# Nanobody variants against an MlrC C-terminal domain-containing protein

Target sequence: MTVEIVSLSNKLTTGGTAVCKGILEFSNYSKDGETKTSLSYEGYGAAAVSLMNAGVYSNGIAIGYVDIVDRTPVFKINSFIHTGLPIVVAEEEFVMTTLG

Starting nanobody (VHH) sequence: QVQLQESGGGLVQPGGSLRLSCAASGFSLILYETGWFRQAPGKEREFVAASRAARDNTNYADSVKGRFTISTDNAKNTVYLQMNSLNSGDTAVYYCAASRQWTYGYMDPELADYWGQGTQVTVSS

Folding the sequences together gives this model.
């Protein structure tokens, strides 16, 4: 799923595993145009390291599944691939990552 | 039960201030665009302000810019509208709305998933 990371916090689990949590945004495309929505996300281990290295407002491909935690959908990220292009920092513009 | 509940409306003199609250239950506002619309008698509903709490992003109708401030308290799951320098043109029923989807620009009322019941604001001398 092609996403933008809009918030990011990190910590270690009791067992010392890296954890990264926050909110991501993605686009839906229809005949009426593009809409945006968001999900909570969680990443552990190597996925958490990839998210921390990419940082807030990074664009990438999140591979994982959606789970329901306390009635809230959460995207459980198994792998995050930061797109290799310089991420356009014009946050009010929908530019380089809209290949959907 | 999913619900939006407005409060804080009332009668105020021109130049006065009011703060509207919209408490959400049954869902978390941080994943939503939330906003305020208003409707005066005999007029179409108009956009007032919207917020996307996750990005700390706000947008305002031109008629209220500089006078109104939208904010959210994620811990209380509540969105607020602080209204200052009120005038007779601000008299309306104010509605809170929440949407799981959004577009660029003003909040689209056709995308709203939930609406409050409305709260009356009356500005009179």
């Amino acid at each position: 799923m092609t996403v933008e990371i809009v918030s990011l916090s990190n910590k270690l689990t009791t067992g010392g595993t890296a954890v990264c949590k926050g909110i991501l945004e993605f686009s839906n495309y229809s005949k009426d145009g593009e809409t945006k929505t968001s999900l909570s996300y969680e990443g552990y281990g190597a996925a958490a390291v990839s998210l921390m290295n990419a940082g807030v407002y990074s664009n990438g491909i999140a591979i994982g599944y959606v789970d329901i935690v306390d009635r809230t959908p959460v995207f459980k990220i198994n792998s995050f691939i930061h797109t290799g292009l310089p991420i356009v920092v014009a946050e009010e513009e929908f530019v380089m990552t809209t290949l959907g | 039960q999913v619900q939006l509940q407005e409060s804080g409306g009332g009668l105020v003199q021109p130049g006065g201030s009011l703060r509207l609250s919209c408490a959400a239950s049954g869902f978390s506002l941080i994943l939503y665009e939330t906003g305020w619309f208003r409707q005066a008698p005999g007029k179409e509903r108009e956009f007032v302000a919207a917020s996307r709490a996750a990005r700390d992003n706000t947008n305002y109708a031109d008629s209220v810019k500089g006078r109104f401030t939208i904010s959210t308290d994620n811990a209380k799951n509540t969105v607020y509208l602080q209204m200052n320098s009120l005038n007779s043109g601000d008299t309306a029923v104010y509605y809170c709305a929440a949407s799981r989807q959004w577009t660029y620009g003003y909040m689209d009322p056709e995308l709203a998933d939930y609406w409050g019941q409305g709260t009356q604001v009356t500005v009179s001398s």

The target was the microcystin LR degradation protein MlrC C-terminal domain-containing protein of Chlorogloea sp. CCALA 695. The site lay on its β-strands. In the starting model, the binder's CDR3 ran along target T35–S38, with W102 packing against target E25 and K36–S38. R55 in CDR2 formed salt bridges with target E4 and E25, A54 rested on target I23, and L31 in CDR1 met target S38 and L39.

All structures and binding outcomes here were computed, not measured. Each candidate was compared with the template, the best design up to that point. Numbering is sequential along each chain, and residues are the binder's unless marked as the target's.

## 1. Q101R and W102Y

The model indicated that Q101R and W102Y, both in CDR3, strengthened the interface. Y102 kept the tryptophan's backbone hydrogen bond to target K36 and most of its packing, while adding hydrogen bonds to target E25 and S38. A ring tipped with a hydroxyl plausibly suited this polar patch. R101 exchanged a hydrogen bond to target T35 for packing on target N28. Elsewhere, Y104 gained a hydrogen bond to target E25, while L31 and R100 each lost one made through the backbone. The two contributions could not be separated, and the pair entered the template.

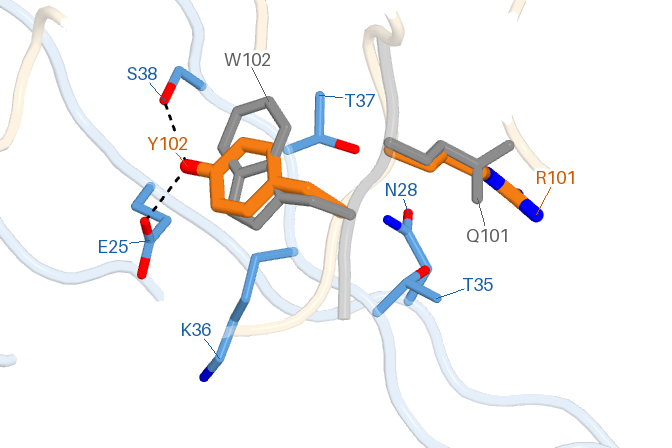
W102Y and Q101R beside target E25, N28 and T35–S38, with old side chains in gray, new ones in orange and target residues in blue. Dashes in these pictures mark polar contacts in a single prediction; some don't hold up in repeat predictions, and the text doesn't count them.

## 2. T34M and A112V

Predicted binding, given T34M in CDR1 and A112V in CDR3, stayed about level. Neither position held a steady target contact before or after. R100 regained its backbone hydrogen bond to target T37, while packing was lost between L31 and target I23 and between R55 and target E25. The template was retained.

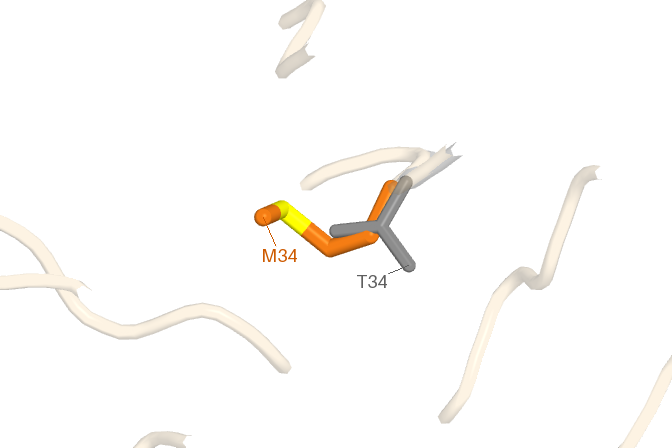
T34M, with no target residue close enough to be drawn.

## 3. S28P, R52L and R100L

The predicted effect of S28P, R52L and R100L on binding was positive. In CDR3, R100 had hydrogen-bonded to the backbone of target S38. L100 instead packed on target T37 and bonded to it through its own backbone, suggesting a good fit between leucine and the threonine's methyl group. P28 in CDR1 and L52 in CDR2, at positions previously without steady contact, grazed target T72 and E25, respectively. No change could be credited alone, and all three were carried forward.

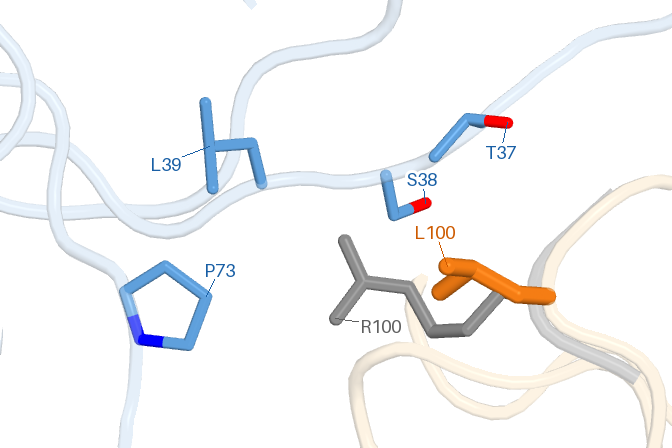
R100L beside target T37, S38, L39 and P73.

## 4. T34M, D56G and N57I

In the model, T34M with the CDR2 changes D56G and N57I strengthened the interface. None of these positions engaged the target before or after, although P28 now packed on target T72. The contacts explained little, and an indirect effect on loop shape was possible. Because T34M had brought no clear gain in candidate 2, the CDR2 pair may have mattered more. This candidate became the template.

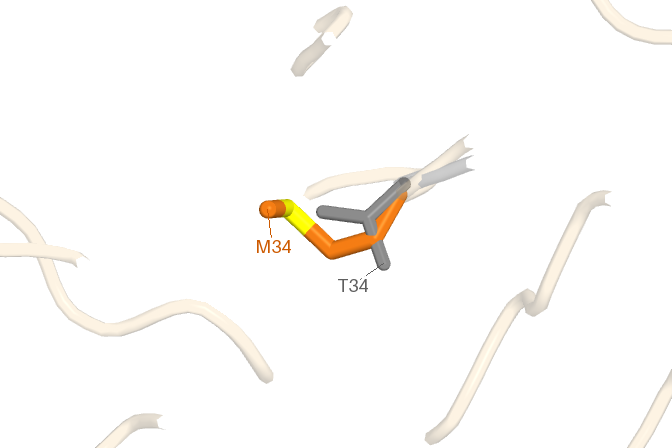
T34M, with no target residue within drawing range.

## 5. L52Y and R101Q

Computed binding, given L52Y and R101Q, dropped sharply, and the binder could not be placed reliably. In the template, L52 had no steady target contact and R101 only brushed target N28 and T35–T37, so lost contacts did not explain the result. Glutamine had been accommodated at 101 in the starting design, which cast some suspicion on the bulky tyrosine. Neither change was kept.

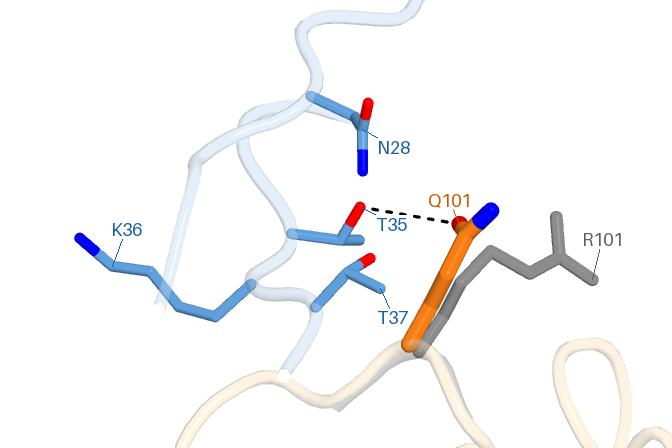
R101Q near target N28 and T35–T37, with the variant overlaid on the template pose.

## 6. S99A, Y106P and D108K

The modelled effect of S99A, Y106P and D108K on binding was roughly neutral. All three CDR3 positions lacked steady target contacts in both designs, which probably explained why even a proline and a charge reversal were tolerated. The template stood.

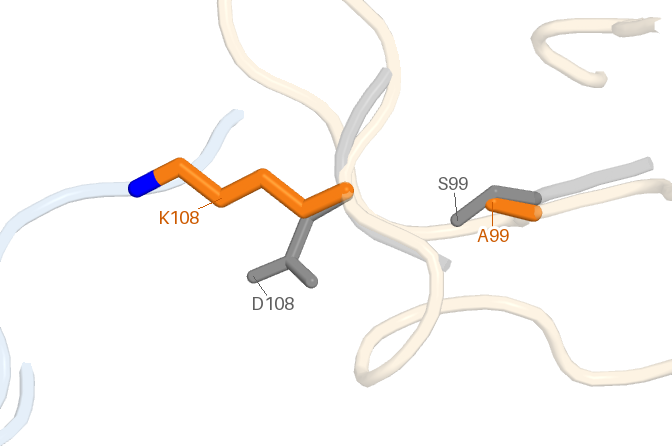
S99A and D108K, with no target residue close enough to be drawn.

## 7. Y32A, D108K and A112V

The model suggested that Y32A, D108K and A112V left the interface intact. None of the old or new side chains engaged the target. Although Y32 followed the contacting L31 in CDR1, its ring appeared dispensable. The changes were not adopted.

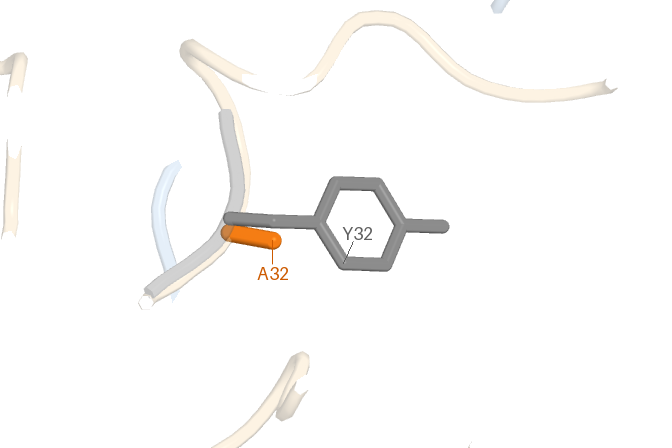
Y32A, with no target residue within drawing range.

## 8. L31I, L100I and Y102F

Predicted binding, given L31I, L100I and Y102F, fell steeply, leaving no dependable pose. These conservative changes all affected contact residues. L31 had packed on target I23, S38 and L39, and L100 on target T37, and isoleucine's branch next to the backbone may have fitted either place poorly. Phenylalanine lacked the hydroxyl with which Y102 could bond to target E25 and S38. The cause was not isolated, and the template was retained.

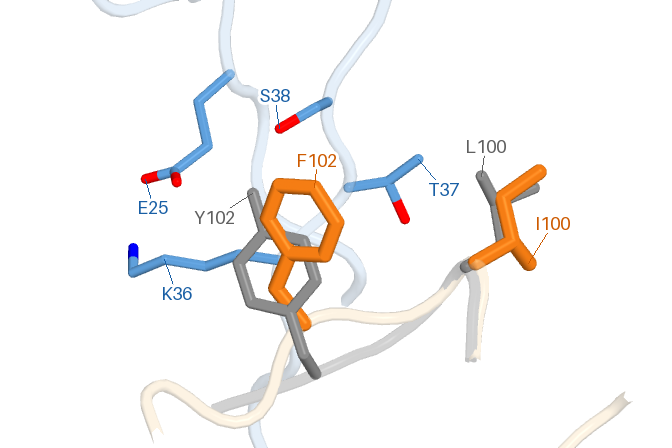
Y102F and L100I near target E25 and K36–S38, overlaid on the template pose.

## 9. L100K, Y104D and E110S

The computed effect of L100K, Y104D and E110S on binding was strongly negative, and no trustworthy complex emerged. In CDR3, Y104 had hydrogen-bonded to target E25 and packed on target E25 and K36. Aspartate removed the ring and could have brought a negative charge near that glutamate. L100K also replaced the leucine on target T37, whereas E110 had made no steady contact. The candidate was set aside.

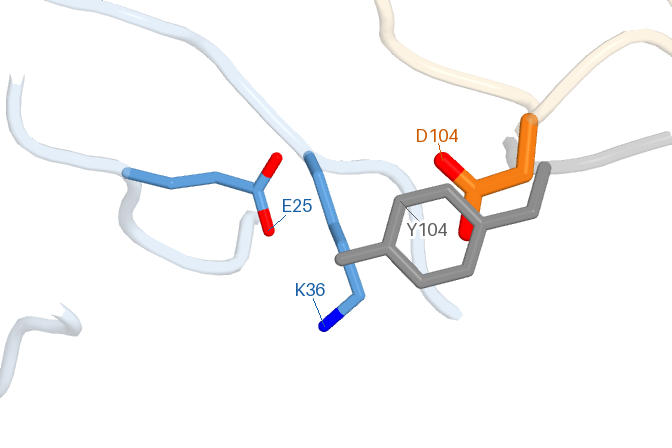
Y104D near target E25 and K36, overlaid on the template pose.

## 10. Y32A and Y106P

According to the model, Y32A and Y106P left the interface essentially intact. Neither position had a steady target contact before or after. As in candidates 6 and 7, these tyrosines appeared to contribute little, and the template was unchanged.

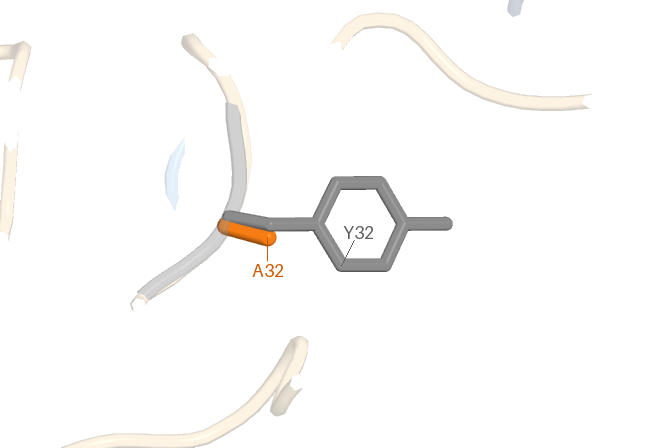
Y32A, with no target residue near enough to be shown.

## 11. P28S, L100R and Y106K

Modelled binding, given P28S, L100R and Y106K, dropped markedly, and the binder's placement became uncertain. The two reversions replaced the proline that packed on target T72 and the leucine that packed on target T37, so they may have undone earlier gains. Y106 had no steady contact and had tolerated proline, although lysine there could not be cleared of blame. Nothing was carried forward.

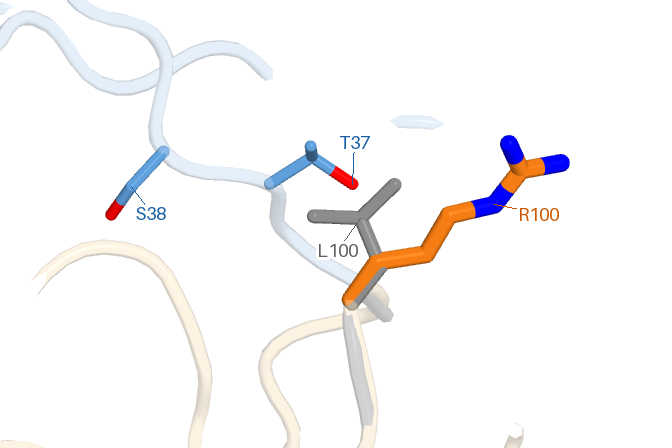
L100R near target T37 and S38, overlaid on the template pose.

## 12. L100K, R101Q and Y104D

The predicted effect of L100K, R101Q and Y104D on binding was strongly negative. K100 preserved both the backbone hydrogen bond and the packing on target T37. Q101 replaced arginine's glancing contacts with a hydrogen bond and packing on target T35. D104, however, lost the tyrosine's hold on target E25 and K36, making it the most evident suspect. The template was kept.

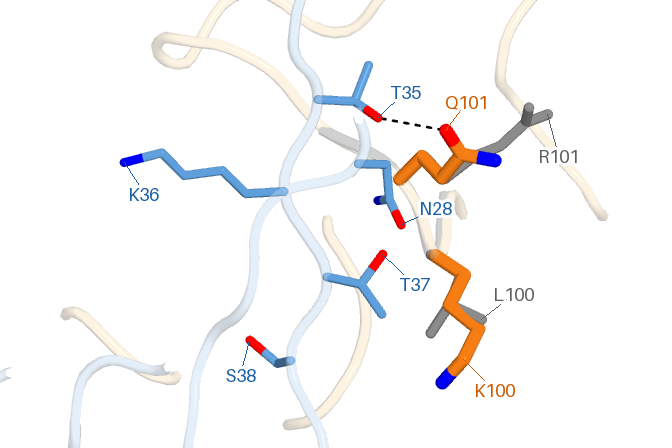
R101Q and L100K beside target N28 and T35–S38.

## 13. M34T, A53S and L100K

The model indicated that M34T, A53S and L100K greatly weakened the interface, with no reliable pose. M34 and the CDR2 residue A53 had no steady target contact, so only L100K altered a contact residue. Lysine may have suited the surface around target T37 less well than leucine, although it had kept those contacts in candidate 12, and indirect effects of the other changes remained possible. None was adopted.

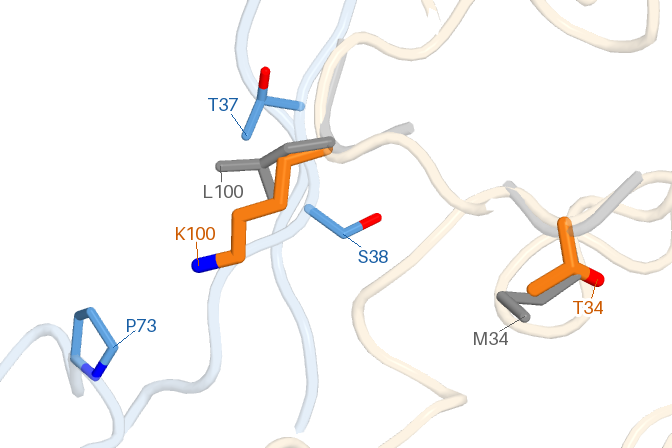
L100K and M34T with target T37, S38 and P73, overlaid on the template pose.

## 14. S99A and E110S

Computed binding, given S99A and E110S, stayed about level. Neither CDR3 position engaged the target in either design. This tolerance suggested that E110S had not driven the decline in candidate 9. The template remained in place.

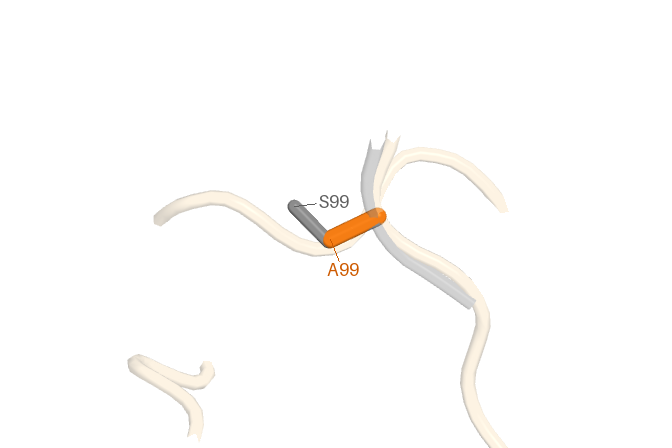
S99A, with no target residue close enough to be drawn.

## 15. L100R, R101Q and Y104D

The modelled effect of L100R, R101Q and Y104D on binding was negative. R100 packed on target T37 but traded leucine's backbone hydrogen bond for a bond to the backbone of target S38. Q101 bonded to target T35, and D104 again lost the contacts with target E25 and K36. This candidate differed from candidate 12 only at position 100 and declined less, so arginine appeared preferable to lysine in this background. The template was retained.

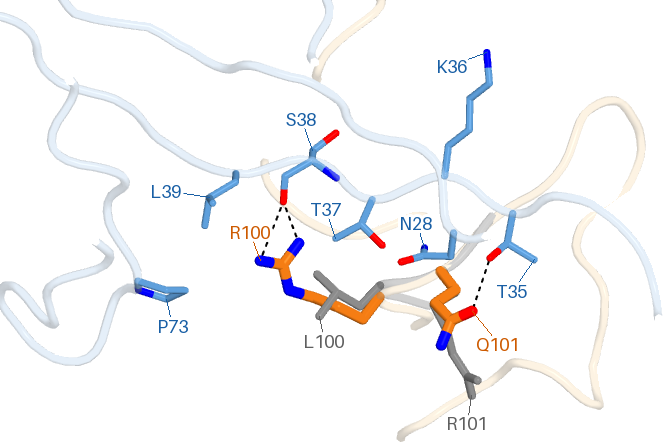
L100R and R101Q beside target N28, T35–L39 and P73.

## 16. L52F and L100V

In the model, L52F and L100V severely weakened the interface, and no convincing pose was found. Valine, shorter and β-branched, may have failed to reproduce leucine's packing on target T37. L52 had no steady contact, but an aromatic ring there, as in candidate 5, might have disturbed the neighboring loops. Both changes were discarded.

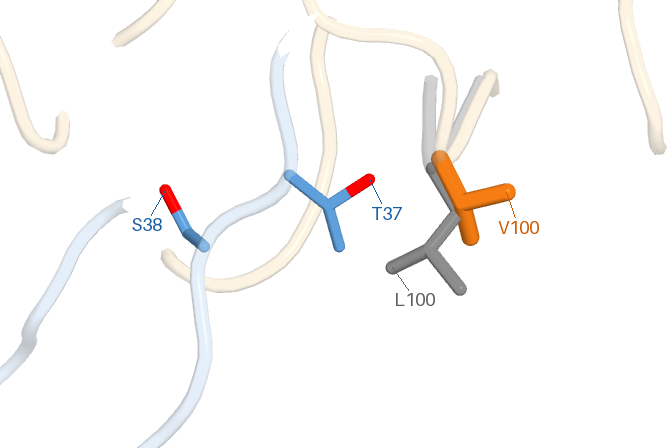
L100V near target T37 and S38, overlaid on the template pose.

## 17. L31I, L52T and Y102D

Predicted binding, given L31I, L52T and Y102D, fell sharply, without a credible pose. Aspartate removed the ring that had packed on target E25, K36 and T37, and probably introduced repulsion from that glutamate. L31I reshaped the side chain lying on target I23, S38 and L39, while L52T affected no steady contact. The effects were inseparable, and the template stood.

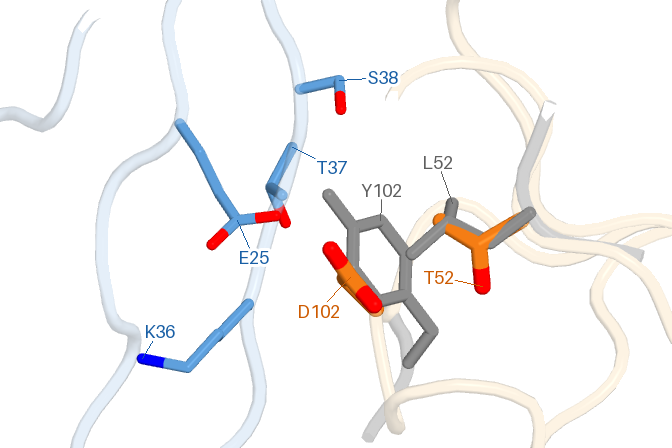
Y102D and L52T with target E25 and K36–S38, overlaid on the template pose.

## 18. L52E and R101K

The computed effect of L52E and R101K on binding was strongly negative, and the pose was unresolved. R101K preserved the charge at a position with only marginal contacts. L52 had grazed target E25 in candidate 3, so a glutamate there might have been repelled, but the template's contacts offered no direct explanation. Neither change was kept.

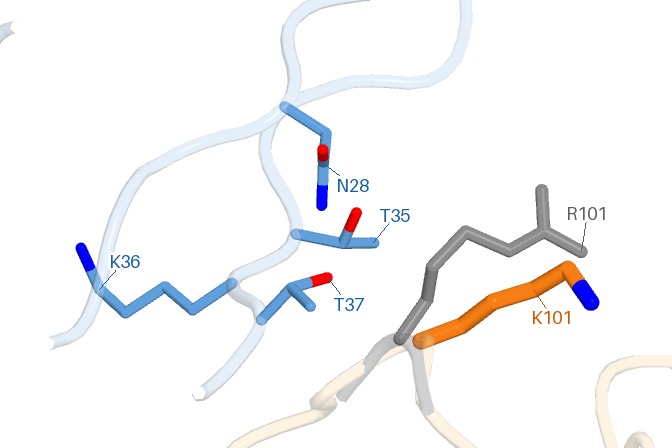
R101K near target N28 and T35–T37, overlaid on the template pose.

## 19. L31I, R55K and Y104F

The model suggested that L31I, R55K and Y104F greatly weakened the interface, leaving the binder's position undetermined. R55 had formed salt bridges with target E4 and E25 and packed on target V6, a span that lysine's single amino group might not cover. Y104F removed the hydroxyl available to target E25. L31I again accompanied a large decline, but was never tested alone. The template was retained.

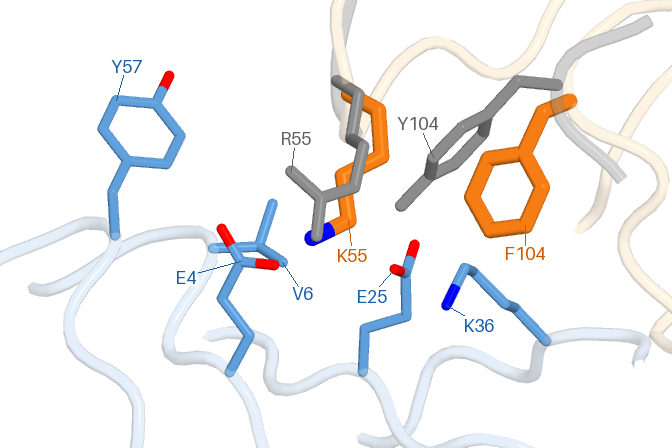
Y104F and R55K near target E4, V6, E25, K36 and Y57, overlaid on the template pose.

## Final design and target preferences

Candidate 4 was the best design overall, with a confidently modelled interface and far better predicted binding than the start. It carried S28P, T34M, R52L, D56G, N57I, R100L, Q101R and W102Y.

Final sequence: QVQLQESGGGLVQPGGSLRLSCAASGFPLILYEMGWFRQAPGKEREFVAASLAARGITNYADSVKGRFTISTDNAKNTVYLQMNSLNSGDTAVYYCAASLRYTYGYMDPELADYWGQGTQVTVSS

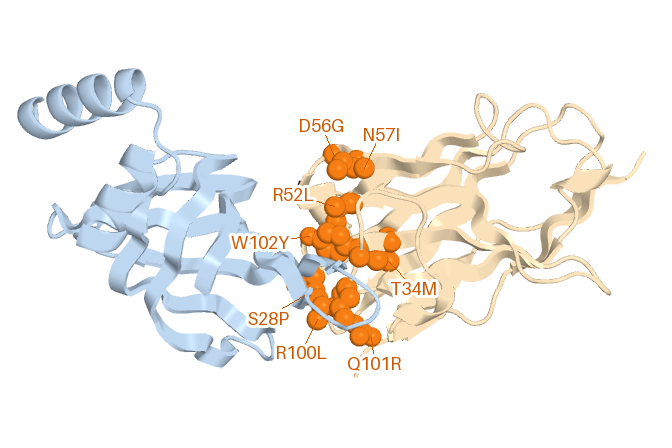
The final complex, with the target in pale blue, the binder in pale orange and side chains that differ from the start as orange spheres.

Because changes came in groups, preferences at single positions remained inferences. The predictions favored surrounding target E25 with complementary partners: arginine at 55, which also paired with target E4, and tyrosines at 102 and 104, which supplied both hydrogen bonds and ring packing. They favored backbone bonds from CDR3 to target K36 and T37, with leucine at 100 lying on that threonine. Nonpolar side chains completed the interface, with I30, L31 and A54 on target I23, L31 also on target S38 and L39, and P28 on target T72.

Positions 32, 99, 106, 108, 110 and 112 tolerated substitutions without predicted gain. The predictions disfavored combinations that placed aspartate or phenylalanine at 102 or 104, lysine at 55 or isoleucine at 31, as well as those that replaced leucine at 100 or, despite its lack of steady contact, at 52.